The target is an Arm DNA-binding domain-containing protein from Acinetobacter.

Target sequence: MSLTEIKVRQAHCKEKTCFLSDEDGLSLKIEPNGRKSWSYRYTDPKTKKRRRIQLGLYPDLSLKKARQVRDDFRDNNFCFEKET

Starting antibody Fv, with heavy chain (HC) and light chain (LC) each numbered sequentially: VH: QVQLQQSDAELVKPGASVKISCKASGYNSTKINIHWVKQKPEQGLEWIGYINIKKGTAKYNEKFKGKATLTADKSSSTAYMQLNSLTSEDSAVYFCKMNSYDYWGQGTTLTVSS VL: DIVMTQSQKFMSTSLGNRVSVTCKASQNIDFLVAWFQQKPGQSPKTLIYSASTAASGVPDRFTGSGSGTDFTLTINNVQSEDLAEYFCQQYLFPPETFGGGTKLEIK

Here is the predicted structure of the unmutated complex.
């Protein structure tokens, strides 16, 4: 399910870190102290391992900009499939 | 084997424009970003930008906006970089590379001389 | 822009030794660092990506480590063909930026 600006602004996690999913591997990480950061999860094409990177802090990085950074990263860093 | 083949060295006069090509082959992917990097003999490497060959969309280092124009021909898997209003500061070796960290082309030497 | 600093511009070593090339980022870039080898008159060759993952065909004696801001390329059992310049690069945030390079000489 996609996030909205309102959901991002109002999001809370009470006792432990939680994640609210956007689309295409992007999620909002929310810590109990109120810190919000953008997380992007992807599969490394060469090693096939799942990896997670942090794209930046909310509100410095808005939902719109976080989606842009995800898309730019994805376009730049998806490896080619090996020829068979 | 993946390969990036760049066009030959260029000798041009100040004020001219040049268009350097980078042909990609040996890959099996629909998502190819071709990055461009400048290297001067006494200086390090500078990232110019990239173009997505399929979409034709480009992103630029702000430093190179107005100097470089990136285009692509999807049918030939070829990316192009046009450099405008050339000065001696544009004399360098220009590399293309596939995505952020993958294969590098052989380089194209540009000499801007009167 | 993120500054990548390679504080050692020159290093000298002997065959068979172990050397470490360092790279420091001006801000946290997680593990999104690549290392390149460039021999004189040649294009760069990718050695390491994602801080520690070897590129295809790279000898096992090349290893990468680090995360956050401090990264290291280690060359074990240095060979004569390792005479080159080594660059780090961050590719998390545009503009992608490179270290100034470290030239390795072999006595």
């Amino acid at each position: 399910m996609s996030l909205t600006e309102i959901k991002v602004r109002q999001a809370h996690c009470k006792e432990k870190t939680c994640f609210l999913s956007d689309e295409d591997g992007l999620s909002l990480k929310i810590e109990p102290n109120g810190r919000k950061s953008w997380s992007y999860r992807y599969t490394d094409p060469k090693t096939k391992k799942r990896r997670r990177i942090q794209l930046g802090l909310y509100p410095d990085l808005s939902l719109k900009k976080a989606r842009q950074v995800r898309d730019d990263f994805r376009d730049n860093n998806f490896c080619f499939e090996k020829e068979t | 084997q993946v390969q990036l083949q760049q066009s030959d060295a260029e000798l041009v006069k100040p004020g001219a424009s040049v268009k350097i090509s980078c042909k990609a082959s040996g890959y099996n992917s629909t998502k190819i970003n071709i990055h461009w990097v400048k290297q001067k003999p006494e200086q390090g490497l500078e990232w110019i930008g990239y173009i997505n060959i399929k979409k034709g969309t480009a992103k630029y280092n702000e430093k190179f906006k107005g100097k470089a124009t990136l285009t692509a021909d999807k049918s030939s898997s070829t990316a192009y970089m046009q450099l405008n209003s050339l000065t001696s500061e544009d004399s360098a070796v220009y590399f293309c590379k596939m995505n952020s960290y993958d294969y590098w082309g052989q380089g194209t030497t540009l000499t801007v001389s009167s | 822009d993120i500054v990548m600093t390679q504080s050692q511009k020159f290093m000298s070593t002997s065959l068979g030794n172990r050397v470490s090339v360092t790279c420091k980022a001006s801000q946290n870039i997680d593990f999104l660092v690549a290392w390149f080898q460039q021999k004189p008159g040649q294009s760069p060759k990718t050695l390491i990506y994602s801080a520690s993952t070897a590129a295809s065909g790279v000898p096992d004696r090349f290893t990468g480590s680090g995360s956050g801001t401090d990264f290291t390329l280690t060359i074990n059992n240095v060979q004569s063909e390792d005479l080159a310049e080594y660059f780090c690069q961050q590719y998390l945030f545009p503009p992608e930026t490179f270290g100034g390079g470290t030239k390795l000489e072999i006595k």

All structures and binding effects described here are computed rather than measured.

## Round 1: HC 28, 33, 100 and LC 54

The swaps are tryptophan in place of HC Asn28, aspartate in place of HC Asn33, alanine in place of HC Ser100 and leucine in place of LC Ala54. On the target, HC Asn28 touches Glu83, HC Asn33 hydrogen-bonds to Asn76 and the Asp75 backbone, HC Ser100 grazes Asn76 and Asn77, and the LC Ala54 backbone hydrogen-bonds to Lys46.

Predicted binding is weaker, so the starting design stays. The modelled complex is too uncertain to show new contacts. A negative charge beside target Asp75 is one possible cause.

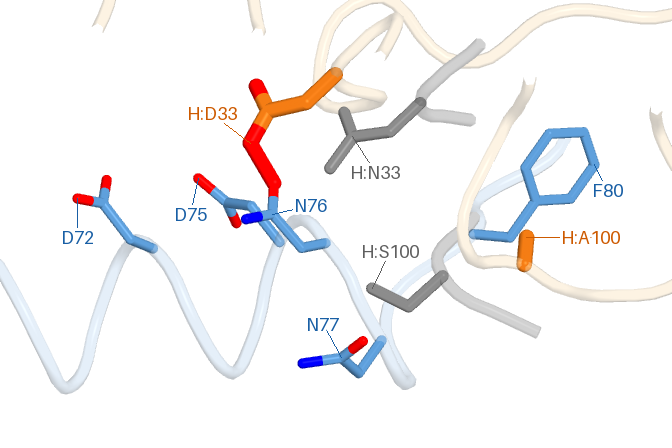
Aspartate in place of HC Asn33 and alanine in place of HC Ser100, with old side chains gray, new ones orange, and target residues including Asp75, Asn76 and Asn77 blue. Throughout, dashed lines are the polar contacts of just the one model drawn; the text counts only contacts that most of the models share.

## Round 2: LC 96

Tyrosine goes in place of LC Glu96, which only brushes target Asn76.

The swap is predicted to stabilize the complex and is kept. The tyrosine hydrogen-bonds to target Asn76, and HC Lys59 settles against target Asp72. A neutral aromatic side chain probably suits this acidic stretch of helix better than a carboxylate does.

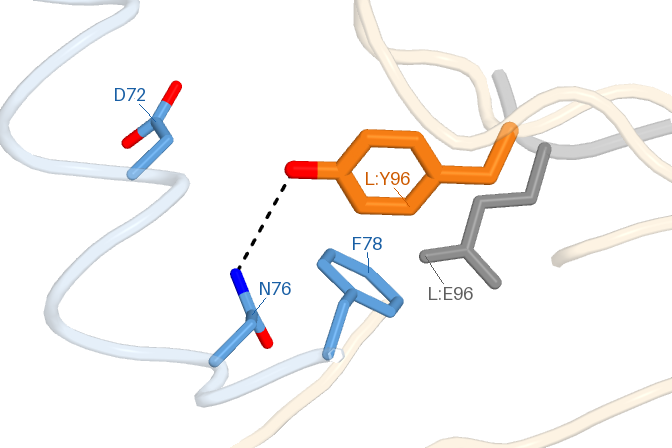
Tyrosine in place of LC Glu96, with target Asp72, Asn76 and Phe78.

## Round 3: HC 50

Phenylalanine in place of HC Tyr50 removes the hydroxyl from a ring resting on target Asn76.

Predicted binding is about the same, and tyrosine stays. The ring keeps its contact, suggesting that the hydroxyl adds little. Elsewhere, LC Ser56 gains a hydrogen bond to target Glu81, while HC Lys59 loses its packing against target Asp72.

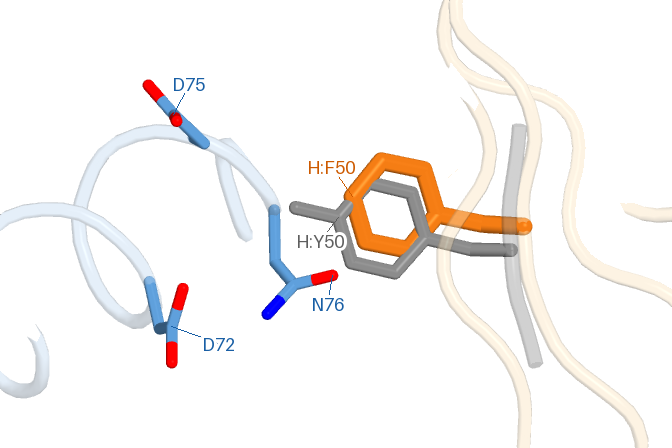
Phenylalanine in place of HC Tyr50, with target Asp72, Asp75 and Asn76.

## Round 4: LC 32

Isoleucine goes in place of LC Leu32, which lies against target Ile53 and Phe73.

Predicted binding is stronger, making this the best design so far. Isoleucine touches the same residues, and HC Lys59 loses its packing against target Asp72, so the contacts do not explain the gain. Branching nearer the backbone may fit this hydrophobic patch better.

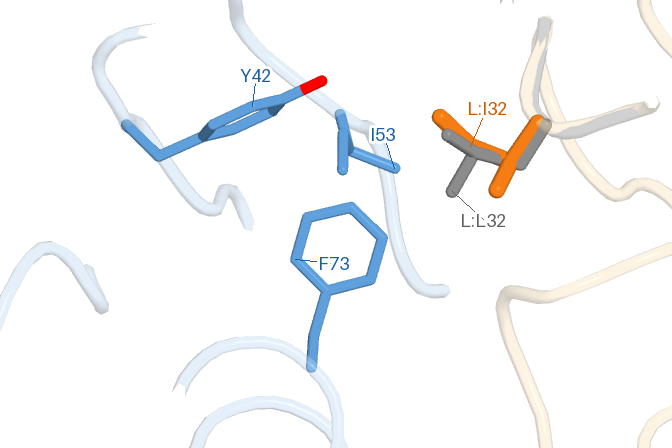
Isoleucine in place of LC Leu32, with target Tyr42, Ile53 and Phe73.

## Round 5: HC 28 and LC 31, 53, 91

This round puts threonine in place of HC Asn28, isoleucine in place of LC Phe31, aspartate in place of LC Thr53 and glutamine in place of LC Tyr91. LC Phe31 covers target Arg51, Arg52 and Ile53, and LC Tyr91 meets target Phe73, Phe78 and Phe80. The other two currently make no stable contact.

Together the swaps are predicted to stabilize the complex, and all carry forward. LC Asp53 forms salt bridges with target Lys49 and Arg51, despite lying near target Asp44. LC Ile31 retains target Arg51 and Ile53, while HC Thr28 and LC Gln91 only skim the surface. Elsewhere, HC Tyr101 reaches target Phe80, HC Asp102 pairs with target Lys46, and LC Phe93 leaves target Leu55. The new charge pairs plausibly outweigh the lost packing, though no single swap can be credited.

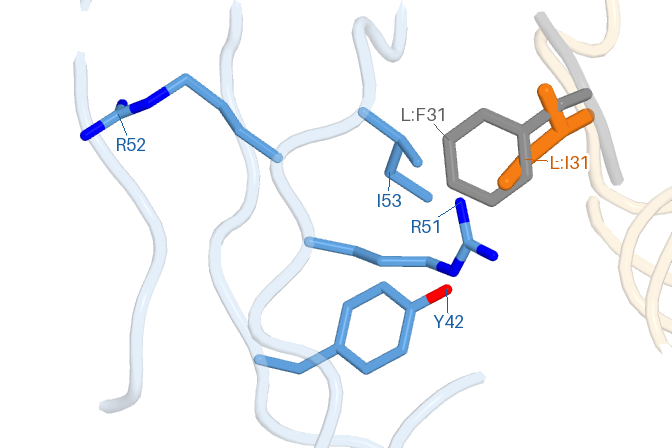
Isoleucine in place of LC Phe31, with target Arg51, Arg52 and Ile53.

## Round 6: HC 54

Asparagine goes in place of HC Lys54, a CDR-H2 residue with no lasting target contact.

Predicted binding hardly moves, and the swap is dropped. Asparagine also stays clear of the target, which probably explains the indifference, although HC Tyr101 loses touch with target Phe80.

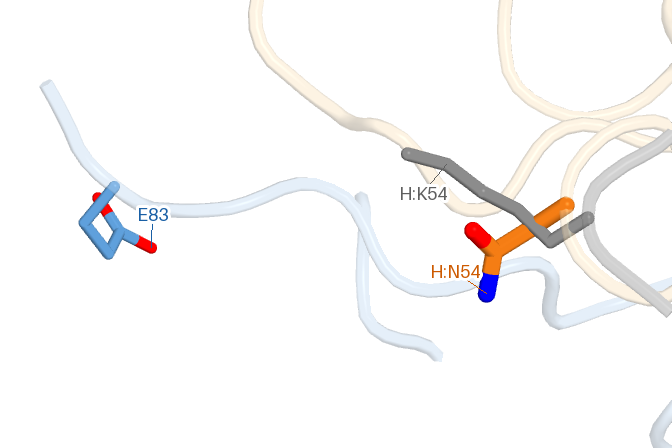
Asparagine in place of HC Lys54, with target Glu83.

## Round 7: LC 54

Arginine goes in place of LC Ala54, which by now has no stable target contact.

The complex is predicted to be about as stable as before, so alanine remains. LC Phe93 regains target Leu55, but the arginine finds no partner, and its charge seems to add nothing.

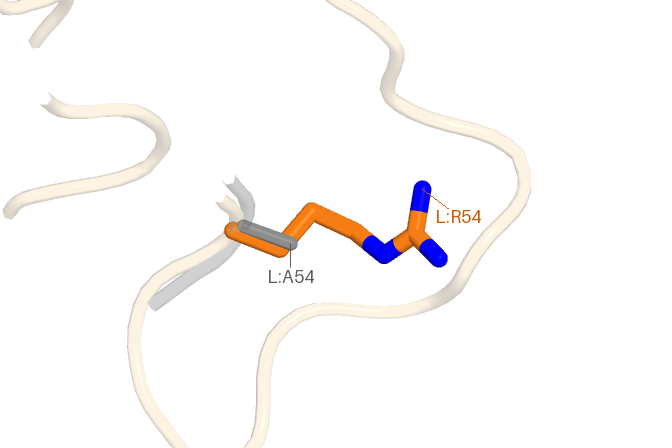
Arginine in place of LC Ala54, with no target residue near enough to show.

## Round 8: HC 30, 100 and LC 29, 94

The swaps are aspartate in place of HC Thr30, glycine in place of HC Ser100, valine in place of LC Ile29 and leucine in place of LC Pro94. HC Ser100 grazes target Asn76 and Asn77, LC Pro94 rests on target Asp72, and the others lack regular contacts.

Predicted binding is stronger, and all four join the best design so far. HC Gly100 lightly touches target Phe78 and Cys79, LC Leu94 still meets target Asp72, and the other two remain unengaged. These contacts offer no clear explanation. Adding glycine and removing proline both free the backbone, which might let the CDR3 loops settle more comfortably.

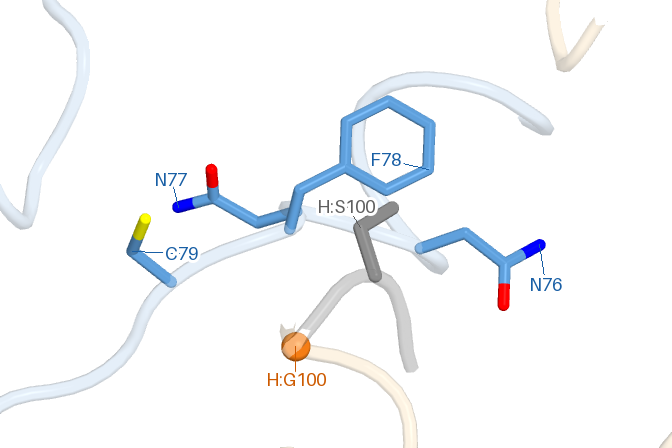
Glycine in place of HC Ser100, with target Asn76, Asn77, Phe78 and Cys79.

## Round 9: HC 27, 32, 100 and LC 30

This variant has serine in place of HC Tyr27, leucine in place of HC Ile32, asparagine in place of HC Gly100 and valine in place of LC Asp30. On the target, HC Ile32 contacts Phe80, HC Gly100 brushes Phe78 and Cys79, and LC Asp30 touches Ile53 and hydrogen-bonds to the Gln54 backbone. HC Tyr27 now has no consistent partner.

The set is predicted to destabilize the complex and is discarded. LC Val30 keeps target Ile53, but its side chain cannot hydrogen-bond, and LC Leu92 loses target Leu55. HC Leu32 retains target Phe80, while HC Ser27 and Asn100 make only glancing contacts. The missing hydrogen bond is a likely contributor.

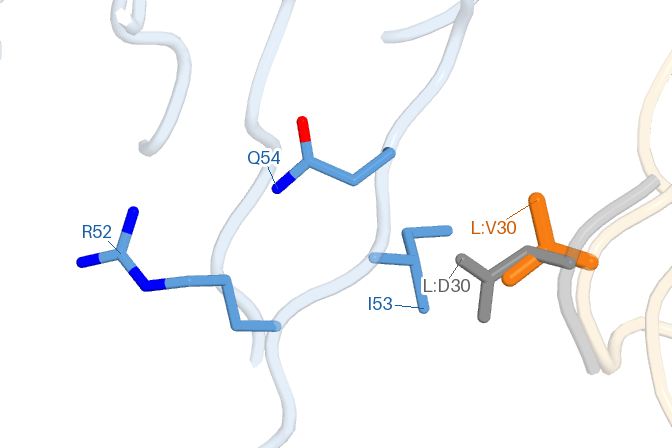
Valine in place of LC Asp30, with target Arg52, Ile53 and Gln54.

## Round 10: HC 31, 59, 103 and LC 53

Arginine goes in place of both HC Lys31 and HC Lys59, glutamate in place of HC Tyr103, and proline in place of LC Asp53. On the target, HC Lys31 grazes Asp75, HC Lys59 pairs with Asp72, and LC Asp53 bridges Lys49 and Arg51. HC Tyr103 makes no stable contact.

With these swaps predicted binding is weaker, and none is kept. LC Pro53 touches target Thr47 but gives up both salt bridges. HC Arg31 meets target Phe78 while approaching the like-charged target Arg74. HC Arg59 preserves its salt bridge, HC Tyr50 gains a hydrogen bond to target Asp72, and HC Ile32 loses target Phe80. Poorer charge matching is a reasonable explanation.

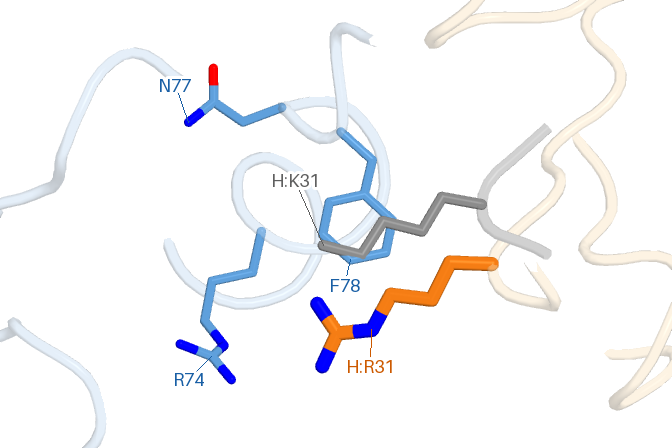
Arginine in place of HC Lys31, with target Arg74, Asn77 and Phe78.

## Round 11: HC 53

Leucine goes in place of HC Ile53, which has no regular partner on the target.

Predicted binding is essentially unchanged, and isoleucine stays. Leucine is equally unengaged, so the difference in branching presumably matters little here.

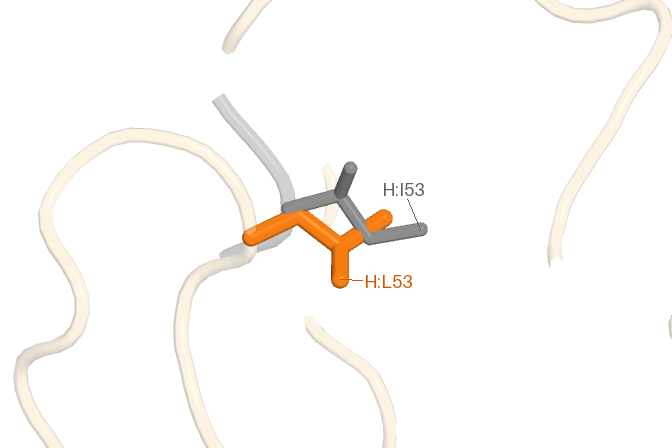
Leucine in place of HC Ile53, with no target residue near enough to show.

## Round 12: HC 26, 32 and LC 31, 96

The swaps are tyrosine in place of HC Gly26, glutamine in place of HC Ile32, asparagine in place of LC Ile31 and arginine in place of LC Tyr96. On the target, HC Ile32 lies against Phe80, LC Ile31 covers Arg51 and Ile53, and LC Tyr96 hydrogen-bonds to Asn76. HC Gly26 has no lasting contact.

Predicted binding is much weaker, so the best design so far stands. HC Gln32 merely brushes target Cys79, LC Asn31 scarcely reaches the old partners, and LC Arg96 bonds to the backbone of target Asn76. LC Asp53 also loses target Lys49, and LC Leu92 loses target Leu55. Trading isoleucines for polar amides probably sacrifices hydrophobic burial, though the individual costs cannot be separated.

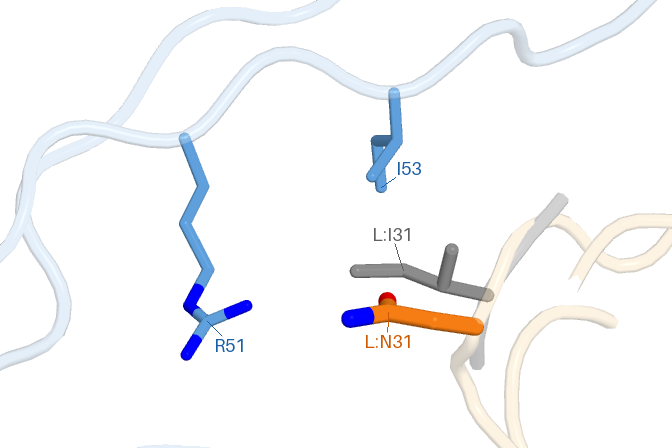
Asparagine in place of LC Ile31, with target Arg51 and Ile53.

## Round 13: HC 27 and LC 31, 49, 92

This round puts phenylalanine in place of HC Tyr27, tryptophan in place of LC Ile31, glutamine in place of LC Tyr49 and isoleucine in place of LC Leu92. On the target, LC Ile31 meets Arg51 and Ile53, framework residue LC Tyr49 rests on Lys46, and LC Leu92 spans Leu55, Val69 and Phe73. HC Tyr27 is unengaged.

The combination is predicted to destabilize the complex greatly and is dropped. LC Ile92 contacts only target Ile53, and LC Gln49 has no stable partner. LC Trp31 keeps the old contacts, and HC Phe27 grazes target Lys82. HC Ile32 loses target Phe80, and LC Asp53 loses target Lys49. Lost packing at LC 49 and 92 may account for much of the decline.

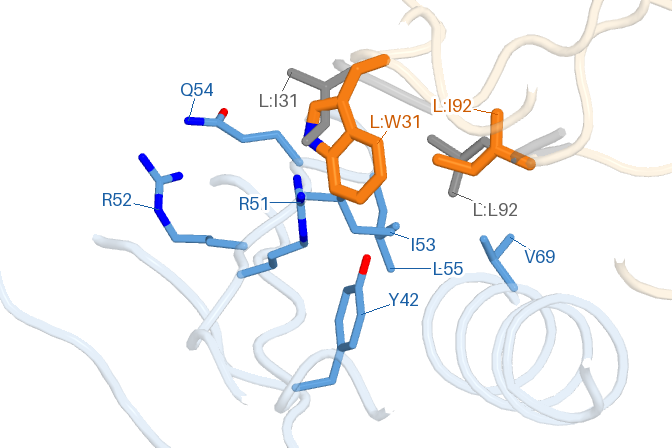
Isoleucine in place of LC Leu92 and tryptophan in place of LC Ile31, with target Arg51, Ile53, Leu55 and Val69.

## Round 14: LC 96

Glutamate, the starting residue, goes in place of LC Tyr96, which hydrogen-bonds to target Asn76.

Predicted binding is weaker, and tyrosine is retained. Glutamate also hydrogen-bonds to target Asn76 here, so that bond alone cannot explain the preference. The ring's bulk or its lack of charge probably matters. Elsewhere, LC Leu92 loses target Leu55 and HC Tyr101 gains target Lys46.

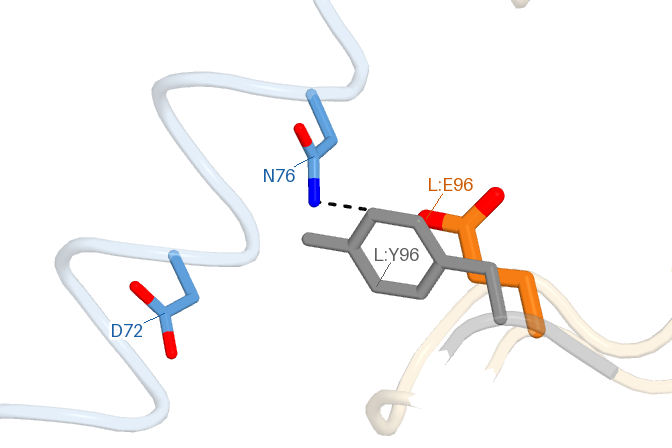
Glutamate in place of LC Tyr96, with target Asp72 and Asn76.

## Round 15: HC 100 and LC 32, 53, 93

This variant has serine in place of HC Gly100, alanine in place of LC Ile32, lysine in place of LC Asp53 and tyrosine in place of LC Phe93. On the target, HC Gly100 skims Phe78 and Cys79, LC Ile32 contacts Ile53 and Phe73, LC Asp53 pairs with Lys49 and Arg51, and LC Phe93 covers Leu55 and Val69.

Far weaker predicted binding rules the set out. LC Lys53 loses the salt bridges and sets a positive charge beside target Arg51, while the short LC Ala32 reaches only target Phe73. HC Ser100 meets target Cys79, and LC Tyr93 keeps target Val69 and hydrogen-bonds to the target Leu55 backbone. HC Ile32 loses target Phe80, and LC Ile31 loses target Arg51. Repulsion and thinner packing likely act together.

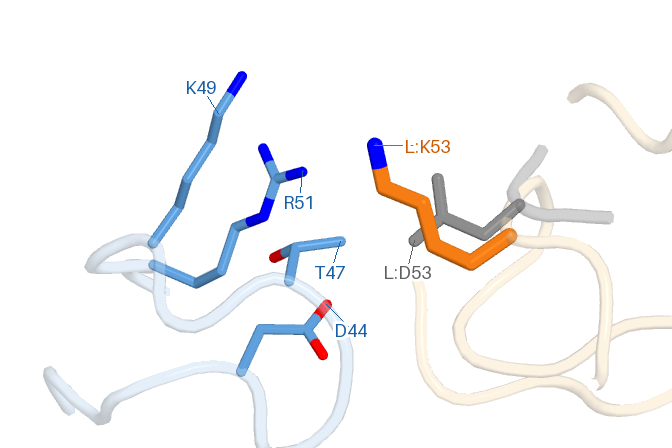
Lysine in place of LC Asp53, with target Asp44, Lys49 and Arg51.

## Round 16: LC 30

Phenylalanine goes in place of LC Asp30, which touches target Ile53 and hydrogen-bonds to the backbone of target Gln54.

This swap alone is predicted to destabilize the complex severely, so aspartate stays. The ring lies against both residues but cannot make the bond. HC Ile32 also loses target Phe80, and LC Leu92 loses target Leu55. Together with the valine in round 9, this suggests that the target strand favors a small hydrogen-bond acceptor over a hydrophobic group.

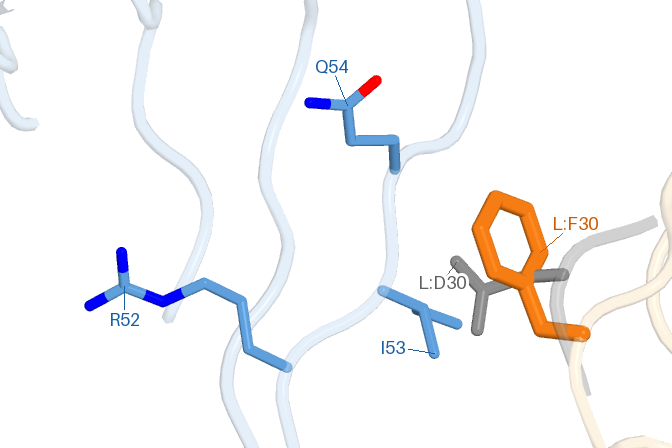
Phenylalanine in place of LC Asp30, with target Arg52, Ile53 and Gln54.

## Round 17: HC 28

Lysine goes in place of HC Thr28, which has no consistent contact in the best design so far.

There is no appreciable change in predicted binding, and threonine remains. Lysine hydrogen-bonds to target Thr84, the last residue of the chain shown. A bond to a presumably mobile, exposed terminus may be worth little.

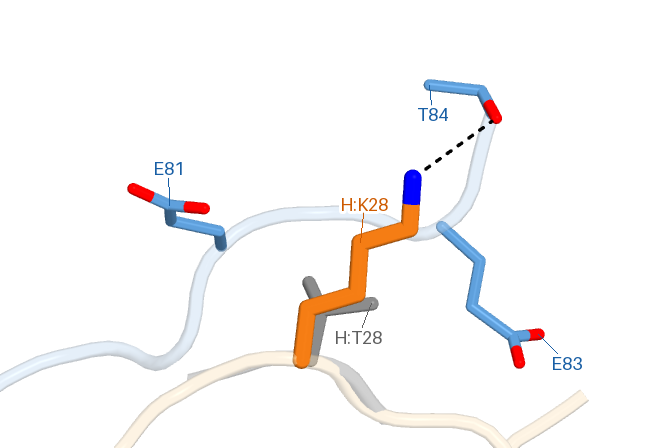
Lysine in place of HC Thr28, with target Glu81, Glu83 and Thr84.

## Round 18: LC 91

Tyrosine, the starting residue, goes in place of LC Gln91, which now lacks a stable target contact.

Predicted binding stays about level, so glutamine is kept. Tyrosine rests against target Phe73 and HC Asn99 gains target Asn76, yet these contacts bring no evident benefit. The swap at LC 91 was therefore probably not the main source of the gain in round 5.

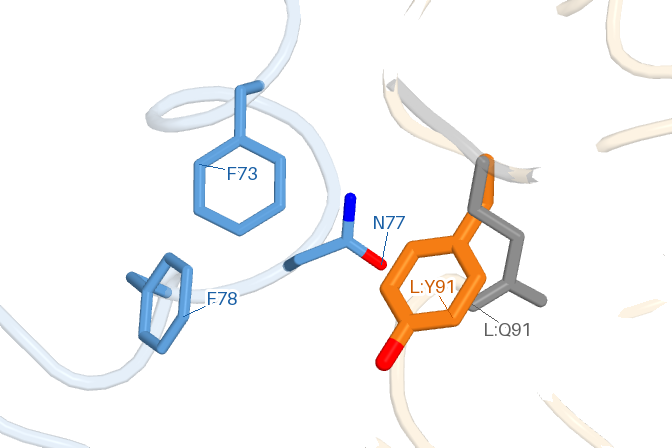
Tyrosine in place of LC Gln91, with target Phe73, Asn77 and Phe78.

## The resulting design

The best design overall comes from round 8, and its predicted binding is far stronger than that of the start, with a confidently modelled interface. It carries HC Thr28, Asp30 and Gly100, and LC Val29, Ile31, Ile32, Asp53, Gln91, Leu94 and Tyr96.

Final sequence: VH: QVQLQQSDAELVKPGASVKISCKASGYTSDKINIHWVKQKPEQGLEWIGYINIKKGTAKYNEKFKGKATLTADKSSSTAYMQLNSLTSEDSAVYFCKMNGYDYWGQGTTLTVSS VL: DIVMTQSQKFMSTSLGNRVSVTCKASQNVDIIVAWFQQKPGQSPKTLIYSASDAASGVPDRFTGSGSGTDFTLTINNVQSEDLAEYFCQQQLFLPYTFGGGTKLEIK

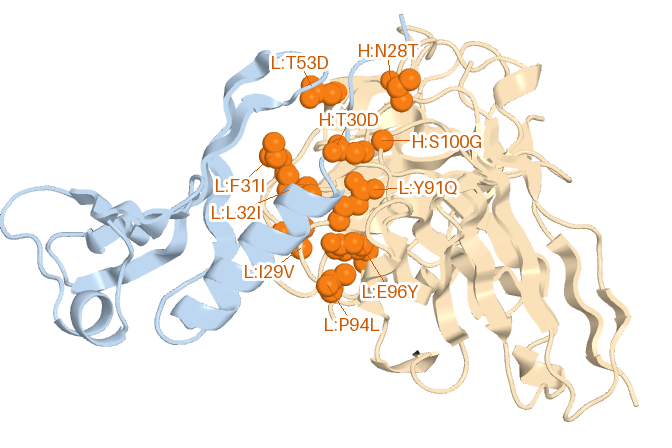
The whole final complex, with the target pale blue, the binder pale orange and side chains that differ from the start as orange spheres.

## What the target wants from a binder

The predictions favor hydrophobic cover over target Ile53, Leu55, Val69 and Phe73, supplied by LC Ile31, Ile32, Leu92 and Phe93. Shape appears to matter, since isoleucine outperforms leucine at LC 32. HC Ser29, Ile32 and Met98 gather against target Phe80.

They also favor specific polar partners. LC 30 suits a small acceptor, aspartate, for the backbone of target Gln54. LC 96 suits a neutral tyrosine, which joins HC Asn33 and His35 in hydrogen-bonding to target Asn76. Opposite charges pair LC Asp53 with target Lys49 and Arg51, and HC Lys59 with target Asp72, although these positions are varied only within groups of swaps.

The predictions argue against a hydrophobic residue at LC 30 and glutamate at LC 96. Less directly, grouped swaps warn against lysine or proline at LC 53, polar amides at LC 31 and HC 32, and reduced packing at LC 32, 49 and 92. Single swaps at HC 28, 50, 53 and 54 and at LC 54 and 91 leave predicted binding about the same, even when they add a contact.